User: The target is an AraC effector-binding domain-containing protein from Pseudomonadota.

Target sequence: MHISTVTLPEMKLAGLPLAGPLSDLEADMPDIWSTFLERESELGETNGLRYGVSLQDKHGVRIECIAAEVQDLNSLPPGMIGIRIPERRYAMLTHRGPVTRVQATYLTGYAAIEQLGMVQDEEGWRIERYDRRYTPALHDGNRPDNAYDILIPLL

Starting nanobody, numbered sequentially: EVQLVESGGGLVQPGGSLRLSCAASGRTDSILLMGWFRQAPGKGRELVASILTSRDETYYPDSVEGRFTISRDNAKRMVYLQMNSLRAEDTAVYYCAALKSPNWFARKMYWGQGTQVTVSS

Folding the sequences together gives this model.
Amino acid sequence: MHISTVTLPEMKLAGLPLAGPLSDLEADMPDIWSTFLERESELGETNGLRYGVSLQDKHGVRIECIAAEVQDLNSLPPGMIGIRIPERRYAMLTHRGPVTRVQATYLTGYAAIEQLGMVQDEEGWRIERYDRRYTPALHDGNRPDNAYDILIPLL
Amino acid sequence: EVQLVESGGGLVQPGGSLRLSCAASGRTDSILLMGWFRQAPGKGRELVASILTSRDETYYPDSVEGRFTISRDNAKRMVYLQMNSLRAEDTAVYYCAALKSPNWFARKMYWGQGTQVTVSS
């Protein structure tokens, strides 16, 4: 597995939040992605990247946000939230193949992070970054040519 | 917190079979994935099988697909690796691994001590 270290600048993201236990989020995720894609134009021009951001998973409550990058957070469409992610280093993994096979990408990625002596930032947010290679609700998750990035925050 | 103990390694001839076992103990309720890695001398650890704990979905790389099978017994907190049609290149230390999320932001790997598998004629 190829793993790289990248530094991303500050990002301003706007999108639809989900909160609840994992099972509720898994059940609701397809509809939220569809809704976000339908409403993405309300954010104006975006850069074509879409994000899943893991904001919290404590005490059995998960908070995630399906979002796109925006120029500012001053005026958001109804029901959307804004989040600011500071400049930060990440370990970047790329999942390739059917999305049902992502378990191998996560397992080998976390193993590589540890073996290379990288130190996770336990207070940073994990990010999944989607583009034309694969976006939920736009593309068939079973395609062998799917790809998307997983960004794990580092100290 | 989570402890993993492997067993079942040993010496076997090419074409033979071995079954590795991994006993999990401690706080196992937030384990997301379990798997087997192997490490040959002078090489990094490579994943050879994984299983998603929520629905027993498995993965194998091409090098072992069709020869290795991972399975799980949740009631006994056991994960198994059945290795068939073994080859000299399968010689390695095999590690049981678990990916746990005690904090969703930071997932953590847990490892067993490893068990040696030697395939030689």
């Amino acid at each position: 597995m190829h793993i790289s270290t990248v530094t991303l600048p500050e990002m301003k993201l706007a999108g639809l939040p989900l909160a609840g236990p994992l099972s509720d989020l898994e059940a609701d995720m397809p509809d939220i992605w569809s809704t976000f894609l339908e409403r993405e134009s309300e954010l104006g021009e975006t850069n074509g990247l879409r994000y899943g951001v893991s904001l919290q998973d404590k005490h059995g409550v998960r908070i995630e946000c399906i979002a796109a990058e925006v120029q500012d957070l001053n005026s958001l469409p109804p029901g959307m939230i804004g989040i600011r992610i500071p400049e930060r280093r990440y370990a970047m993994l790329t999942h390739r193949g059917p999305v049902t096979r992502v378990q191998a990408t996560y397992l080998t990625g976390y193993a590589a992070i540890e073996q290379l002596g990288m130190v996770q930032d336990e207070e940073g947010w994990r990010i999944e970054r989607y583009d034309r290679r694969y976006t939920p609700a736009l593309h068939d998750g079973n395609r062998p040519d799917n790809a998307y990035d997983i960004l794990i925050p580092l100290l | 917190e989570v402890q993993l103990v492997e067993s079942g390694g040993g010496l076997v001839q090419p074409g033979g079979s071995l079954r590795l076992s991994c006993a999990a103990s401690g706080r196992t309720d937030s384990i997301l994935l379990m798997g087997w890695f192997r490490q040959a001398p002078g090489k990094g650890r490579e994943l050879v099988a994984s299983i998603l704990t929520s629905r027993d979905e498995t993965y194998y790389p091409d090098s072992v697909e069709g020869r290795f099978t991972i399975s799980r017994d949740n009631a006994k907190r056991m994960v198994y690796l059945q290795m068939n049609s073994l080859r000299a290149e399968d010689t390695a230390v095999y590690y049981c691994a678990a990916l746990k999320s005690p904090n969703w932001f930071a997932r953590k790997m847990y490892w067993g001590q490893g068990t040696q598998v030697t395939v030689s004629s």

Reply: All structures and binding effects here come from prediction rather than laboratory measurement.

User: With Leu99Val in CDR3, does the binder still hold onto the target as well as before?

Reply: No, it is predicted to hold far less well. Leu99 rests against the target's helical Tyr106 and Tyr110, and the valine variant has no reliable pose. The shorter side chain may fail to reach those rings.

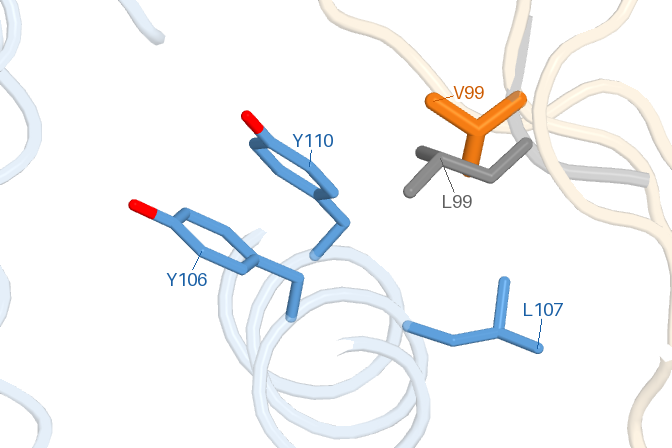
Leu99Val near target Tyr106, Leu107 and Tyr110, with the old side chain gray, the new one orange and target residues blue. Only one of the repeated predictions is pictured each time, with dashes for its possible hydrogen bonds; some don't hold up in repeat predictions, and the text doesn't count them.

User: Tell me if Met109Tyr, also in CDR3, compromises binding.

Reply: Yes, predicted binding is severely compromised. Flexible methionine fits against target Leu107, Tyr110 and Ala111. Tyrosine yields no dependable complex, perhaps because its rigid ring is too bulky there.

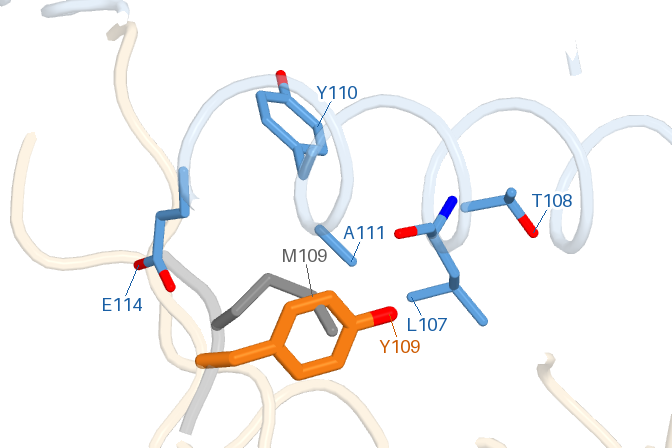
Met109Tyr beside target Leu107, Tyr110 and Ala111.

User: Does Tyr59Trp in CDR2 improve affinity?

Reply: No, predicted affinity is steady. Both rings lie against target Arg101, Gln103 and Ala104, so the larger one seems to add little. The starting design remains the template.

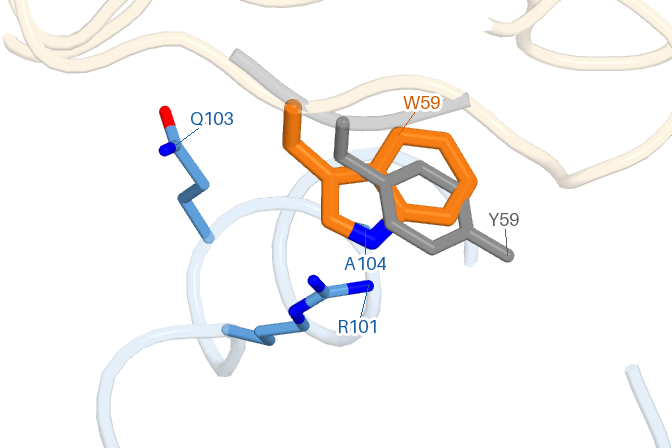
Tyr59Trp with target Arg101, Gln103 and Ala104.

User: Is Phe105Tyr in CDR3 likely to hurt the interaction?

Reply: No, the modelled interaction stays about the same. Tyrosine keeps phenylalanine's contacts with target Leu55, Gln56 and Trp125 and trades Ser54 for Glu123, apparently an even exchange.

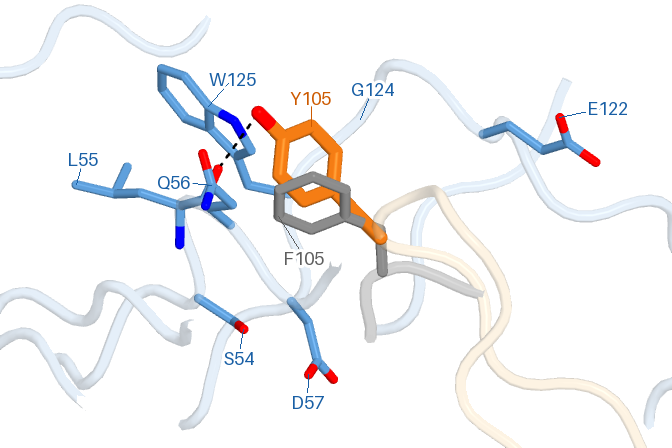
Phe105Tyr among target Ser54, Leu55, Gln56 and Trp125.

User: Does the binder hold on as well with Thr58Ser in CDR2 plus Leu99Tyr?

Reply: No, its predicted hold is much weaker, with no credible pose. Thr58 only grazes target Gln103, so I suspect the replacement of Leu99 against target Tyr106 and Tyr110, though this step cannot separate the two.

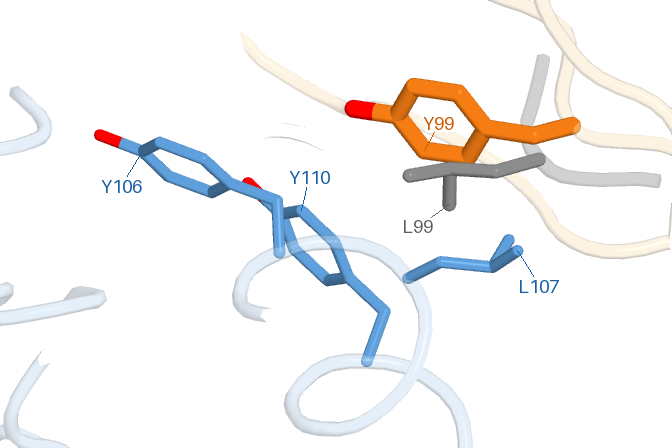
Leu99Tyr near target Tyr106, Leu107 and Tyr110.

User: Tell me if Trp104Arg with Ala106Lys, both in CDR3, compromises binding.

Reply: No, computed binding is intact. Trp104 leans on target Asp57 and Arg62, whereas arginine pairs backbones with Asp57 and touches Lys58. Lys106 turns alanine's contact with target Glu122 into a salt bridge. Gains and losses may cancel, and the template stays.

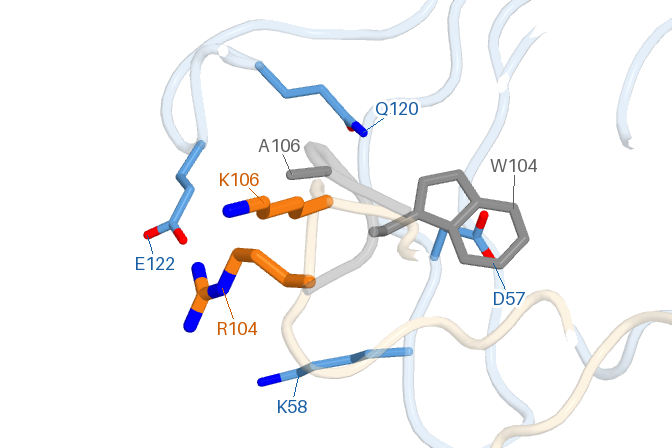
Trp104Arg and Ala106Lys near target Asp57, Lys58 and Glu122, with the old binder overlaid on the new pose.

User: Do Tyr59His and Phe105Trp together improve affinity?

Reply: No, predicted affinity drops. His59 hydrogen-bonds to the target's Thr100 backbone and keeps Arg101, but leaves Gln103 and Ala104. The binder's Trp105 touches only target Asp57, giving up phenylalanine's patch around Leu55 and Trp125. Either loss could be responsible.

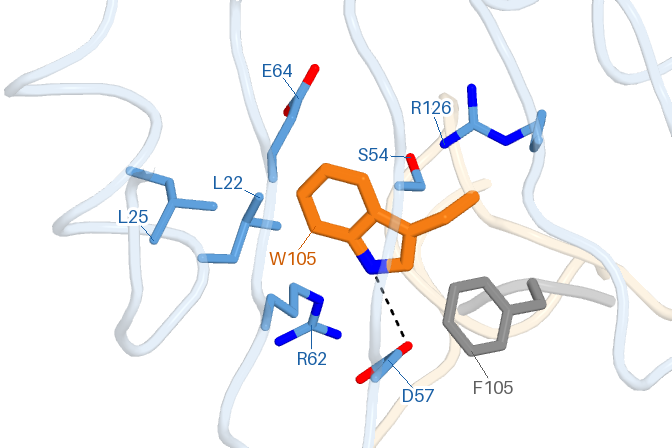
Phe105Trp near target Ser54, Asp57 and Arg62, with the old binder overlaid on the new pose.

User: Is Glu57Leu in CDR2, with Ala106Asn, likely to hurt the interaction?

Reply: No, little change is predicted. Binder position 57 bonds to target Gln103 through its backbone, which leucine does equally well. Asn106 exchanges alanine's contact with target Glu122 for a hydrogen bond to the Asp121 backbone.

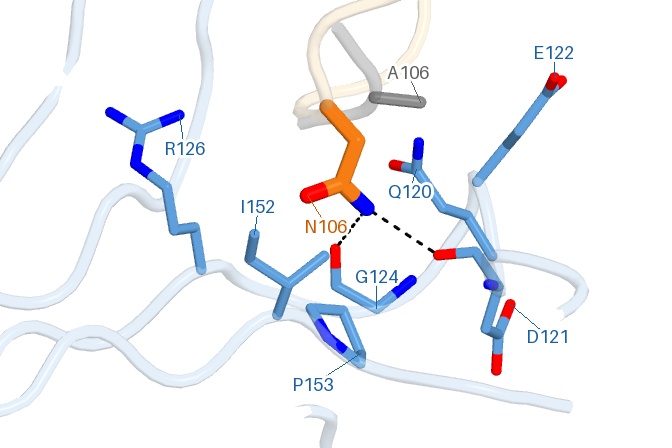
Ala106Asn near target Gln120, Asp121 and Glu122.

User: Does the Glu57His variant hold on as well as the template?

Reply: Yes, and it is predicted to hold better, so it becomes the template. Histidine keeps the bond to target Gln103 and adds one to the Thr100 backbone, plausibly because it can donate a hydrogen bond where glutamate cannot. Binder Arg107 also forms a salt bridge with target Asp57, but that appears in neutral steps too.

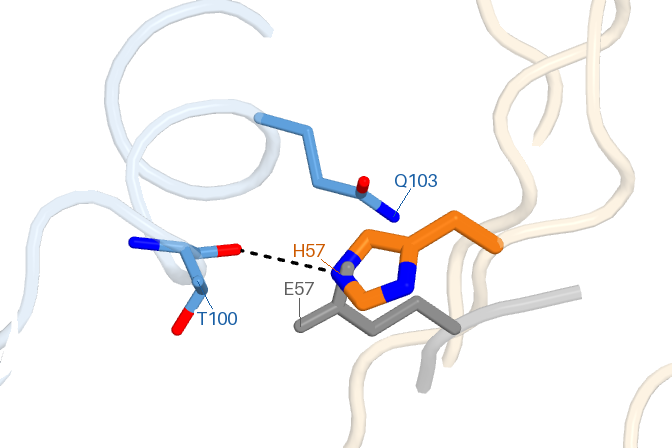
Glu57His beside target Thr100 and Gln103.

User: Tell me if Lys108Arg in CDR3 compromises binding.

Reply: No, predicted binding is essentially unchanged. Lysine has no consistent partner, while arginine forms a salt bridge with target Glu122. That brings no clear benefit, so the mutation is not kept.

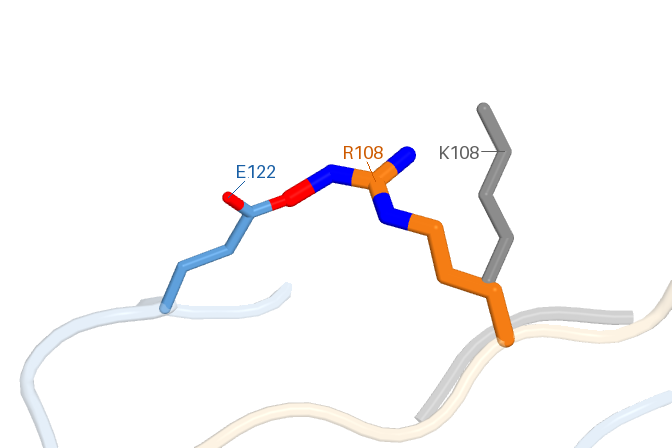
Lys108Arg with target Glu122.

User: Does Leu99Gly with Phe105Val improve affinity?

Reply: No, computed affinity falls sharply, and no convincing pose emerges. Glycine removes the side chain lying against target Tyr110, and valine removes the ring spanning target Leu55 and the loop from Glu122 to Trp125. The earlier steps at position 99 make glycine a likely contributor.

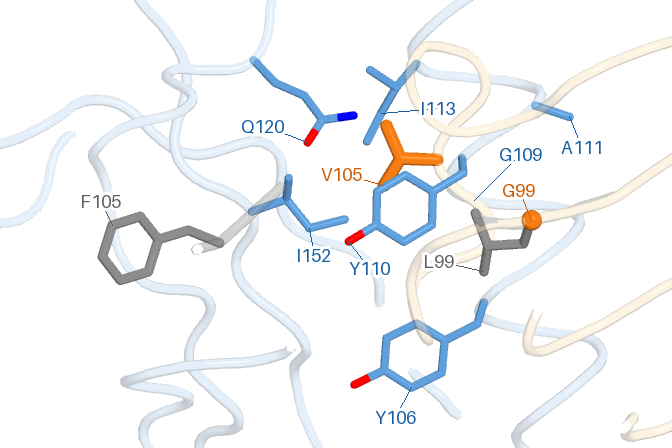
Leu99Gly and Phe105Val, with the variant overlaid on the earlier pose and target Tyr106, Tyr110 and Gln120 drawn.

User: Is Pro102Leu in CDR3 likely to hurt the interaction?

Reply: No, it is predicted to help, and it joins the template. Proline makes no lasting contact, whereas leucine settles against target Glu122. Binder Trp104 also reaches target Leu22 and Leu25, and binder Leu52 meets Gln103, although salt bridges to target Glu26 and Asp57 disappear. Removing proline may let the loop seat more snugly.

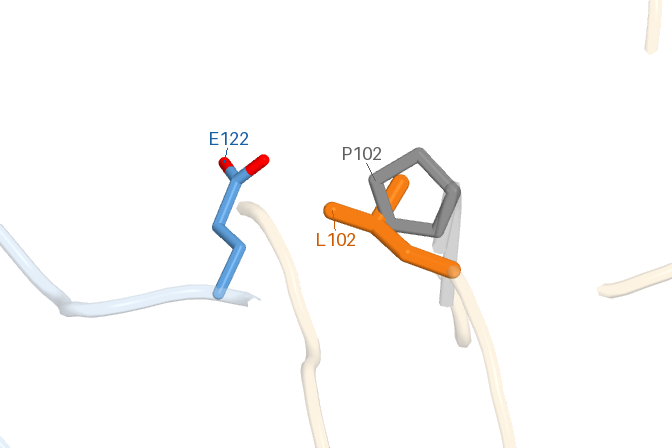
Pro102Leu next to target Glu122.

User: Does the Leu99Glu variant hold on as well?

Reply: No, the predicted hold is far poorer, without a trustworthy pose. Leucine's nonpolar contact with target Tyr110 gives way to a charge that is probably costly to bury.

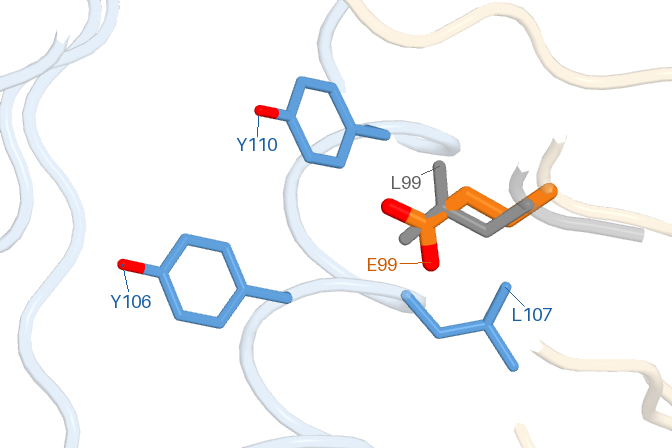
Leu99Glu near target Tyr106, Leu107 and Tyr110.

User: Tell me if Arg107Ser in CDR3 compromises binding.

Reply: Yes, modelled binding suffers greatly. Serine keeps the contact with target Tyr110 and the backbone bond to Gln120, but loses Tyr106, and the binder's Leu102 and Trp104 lose contacts too. Arginine's bulk seems to outweigh the drawback of its charge near target Arg126.

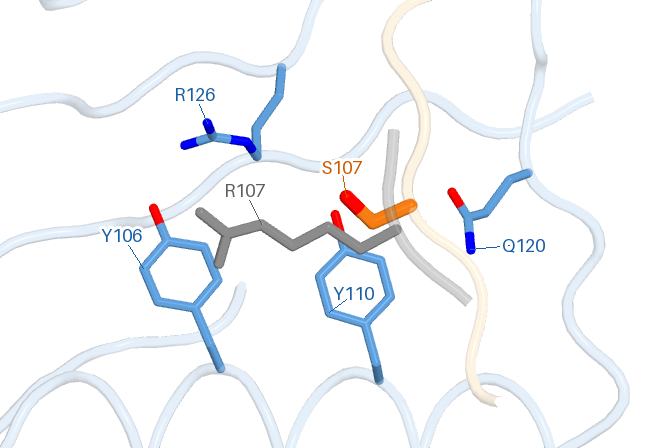
Arg107Ser among target Tyr106, Tyr110, Gln120 and Arg126.

User: Does Arg107Tyr with Met109Ile improve affinity?

Reply: Yes, predicted affinity improves, and both enter the template. Tyrosine retains arginine's contacts with target Tyr106, Tyr110 and Gln120, and replaces the like-charge encounter with Arg126 by packing and a hydrogen bond. Isoleucine keeps target Tyr110 and Ala111 but lets go of Leu107. The contacts point toward tyrosine, though neither mutation is isolated.

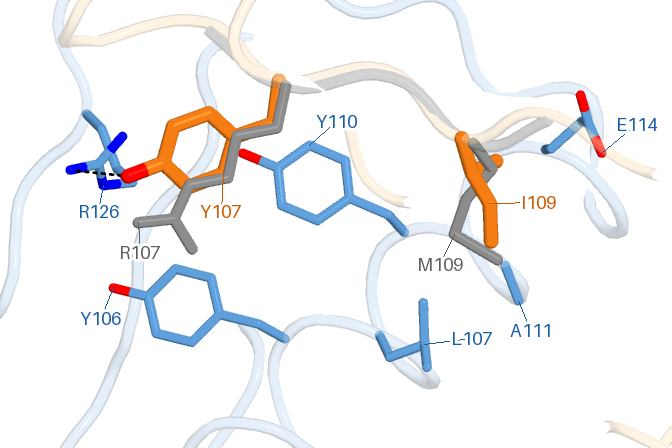
Arg107Tyr and Met109Ile with target Tyr106, Leu107, Tyr110, Ala111 and Arg126.

User: Is Ala106Asn with Tyr107Arg likely to hurt the interaction?

Reply: Yes, it is expected to hurt badly. Asparagine touches target Glu122 just as alanine does. Arginine loses target Tyr106 and the hydrogen bond to Arg126, and puts positive charge near both Arg62 and Arg126. Since Asn106 is tolerated in an earlier pairing, arginine is the likelier cause.

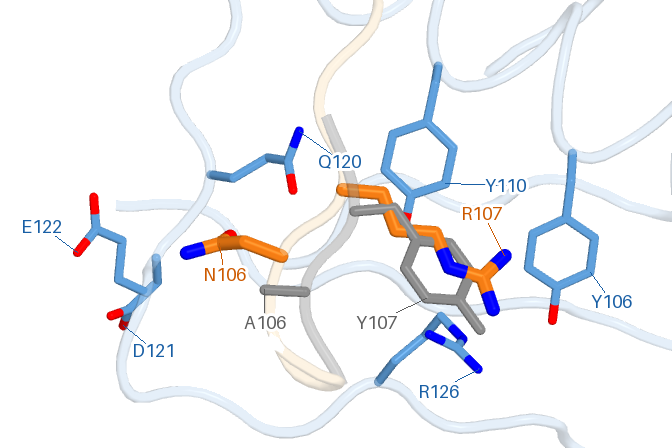
Ala106Asn and Tyr107Arg near target Tyr106, Glu122 and Arg126.

User: Does the binder hold on as well with Phe105Gly and Lys108Arg?

Reply: Yes, the predicted hold is even better, and both are carried forward. Glycine gives up the ring's packing around target Leu55 and Trp125, but its backbone bonds to Arg126. Arg108 forms a salt bridge with target Glu122, which lysine only brushes. Binder Ser101 and Asn103 now hydrogen-bond to target Asp57, while Trp104 leaves Leu22 and Leu25. Glycine may allow this rearrangement, though Lys108Arg is neutral by itself only on an older template, so the credit is uncertain.

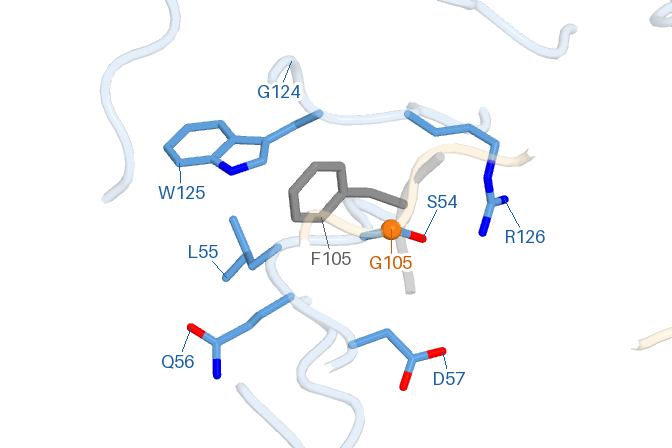
Phe105Gly near target Leu55, Asp57, Trp125 and Arg126.

User: Tell me if Leu33Tyr in CDR1, with Leu52Ser in CDR2, compromises binding.

Reply: No, predicted binding is about level, so the template stays. Tyr33 adds target Tyr106 to leucine's contacts with Gln103 and Leu107. Ser52 scarcely reaches Gln103, where leucine fits closely, and binder His57 loses its bond to target Thr100. These shifts may offset each other.

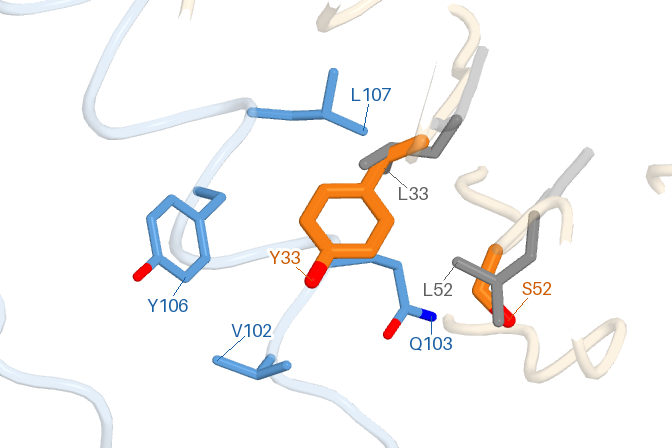
Leu33Tyr and Leu52Ser near target Gln103, Tyr106 and Leu107.

User: Which design is best overall?

Reply: The one carrying Glu57His, Pro102Leu, Phe105Gly, Arg107Tyr, Lys108Arg and Met109Ile. It is predicted to bind far better than the start, with a confidently modelled interface.

Final sequence: EVQLVESGGGLVQPGGSLRLSCAASGRTDSILLMGWFRQAPGKGRELVASILTSRDHTYYPDSVEGRFTISRDNAKRMVYLQMNSLRAEDTAVYYCAALKSLNWGAYRIYWGQGTQVTVSS

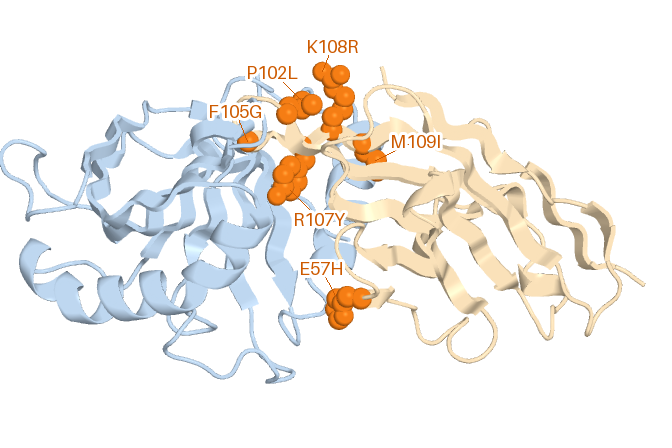
The final complex, with the target pale blue, the binder pale orange and side chains that differ from the start as orange spheres.

User: What does this target want from a binder?

Reply: The predictions favor nonpolar cover for the target helix running through Gln103 to Ala111. The binder supplies it with Leu33, Leu99, Ile109 and framework Phe37, Leu47 and Trp111, though the framework residues are never varied. Leucine looks essential at 99, where every variant, whether smaller, aromatic or charged, fares far worse. Position 109 accepts methionine or isoleucine.

At binder position 107, the predictions favor a large, uncharged side chain, with tyrosine contacting target Tyr106 and Tyr110 and hydrogen-bonding to Arg126. Near target Thr100 and Gln103, they favor histidine at 57 and accept tyrosine or tryptophan at 59. The rest of CDR3 does best with Leu102 against target Glu122, and with Gly105 and Arg108 together, in a loop that bonds to target Asp57 and Arg126.

They argue against replacing Leu99, putting tyrosine at 109, or giving 107 a small or positive side chain. An added salt bridge alone does not assure stronger predicted binding.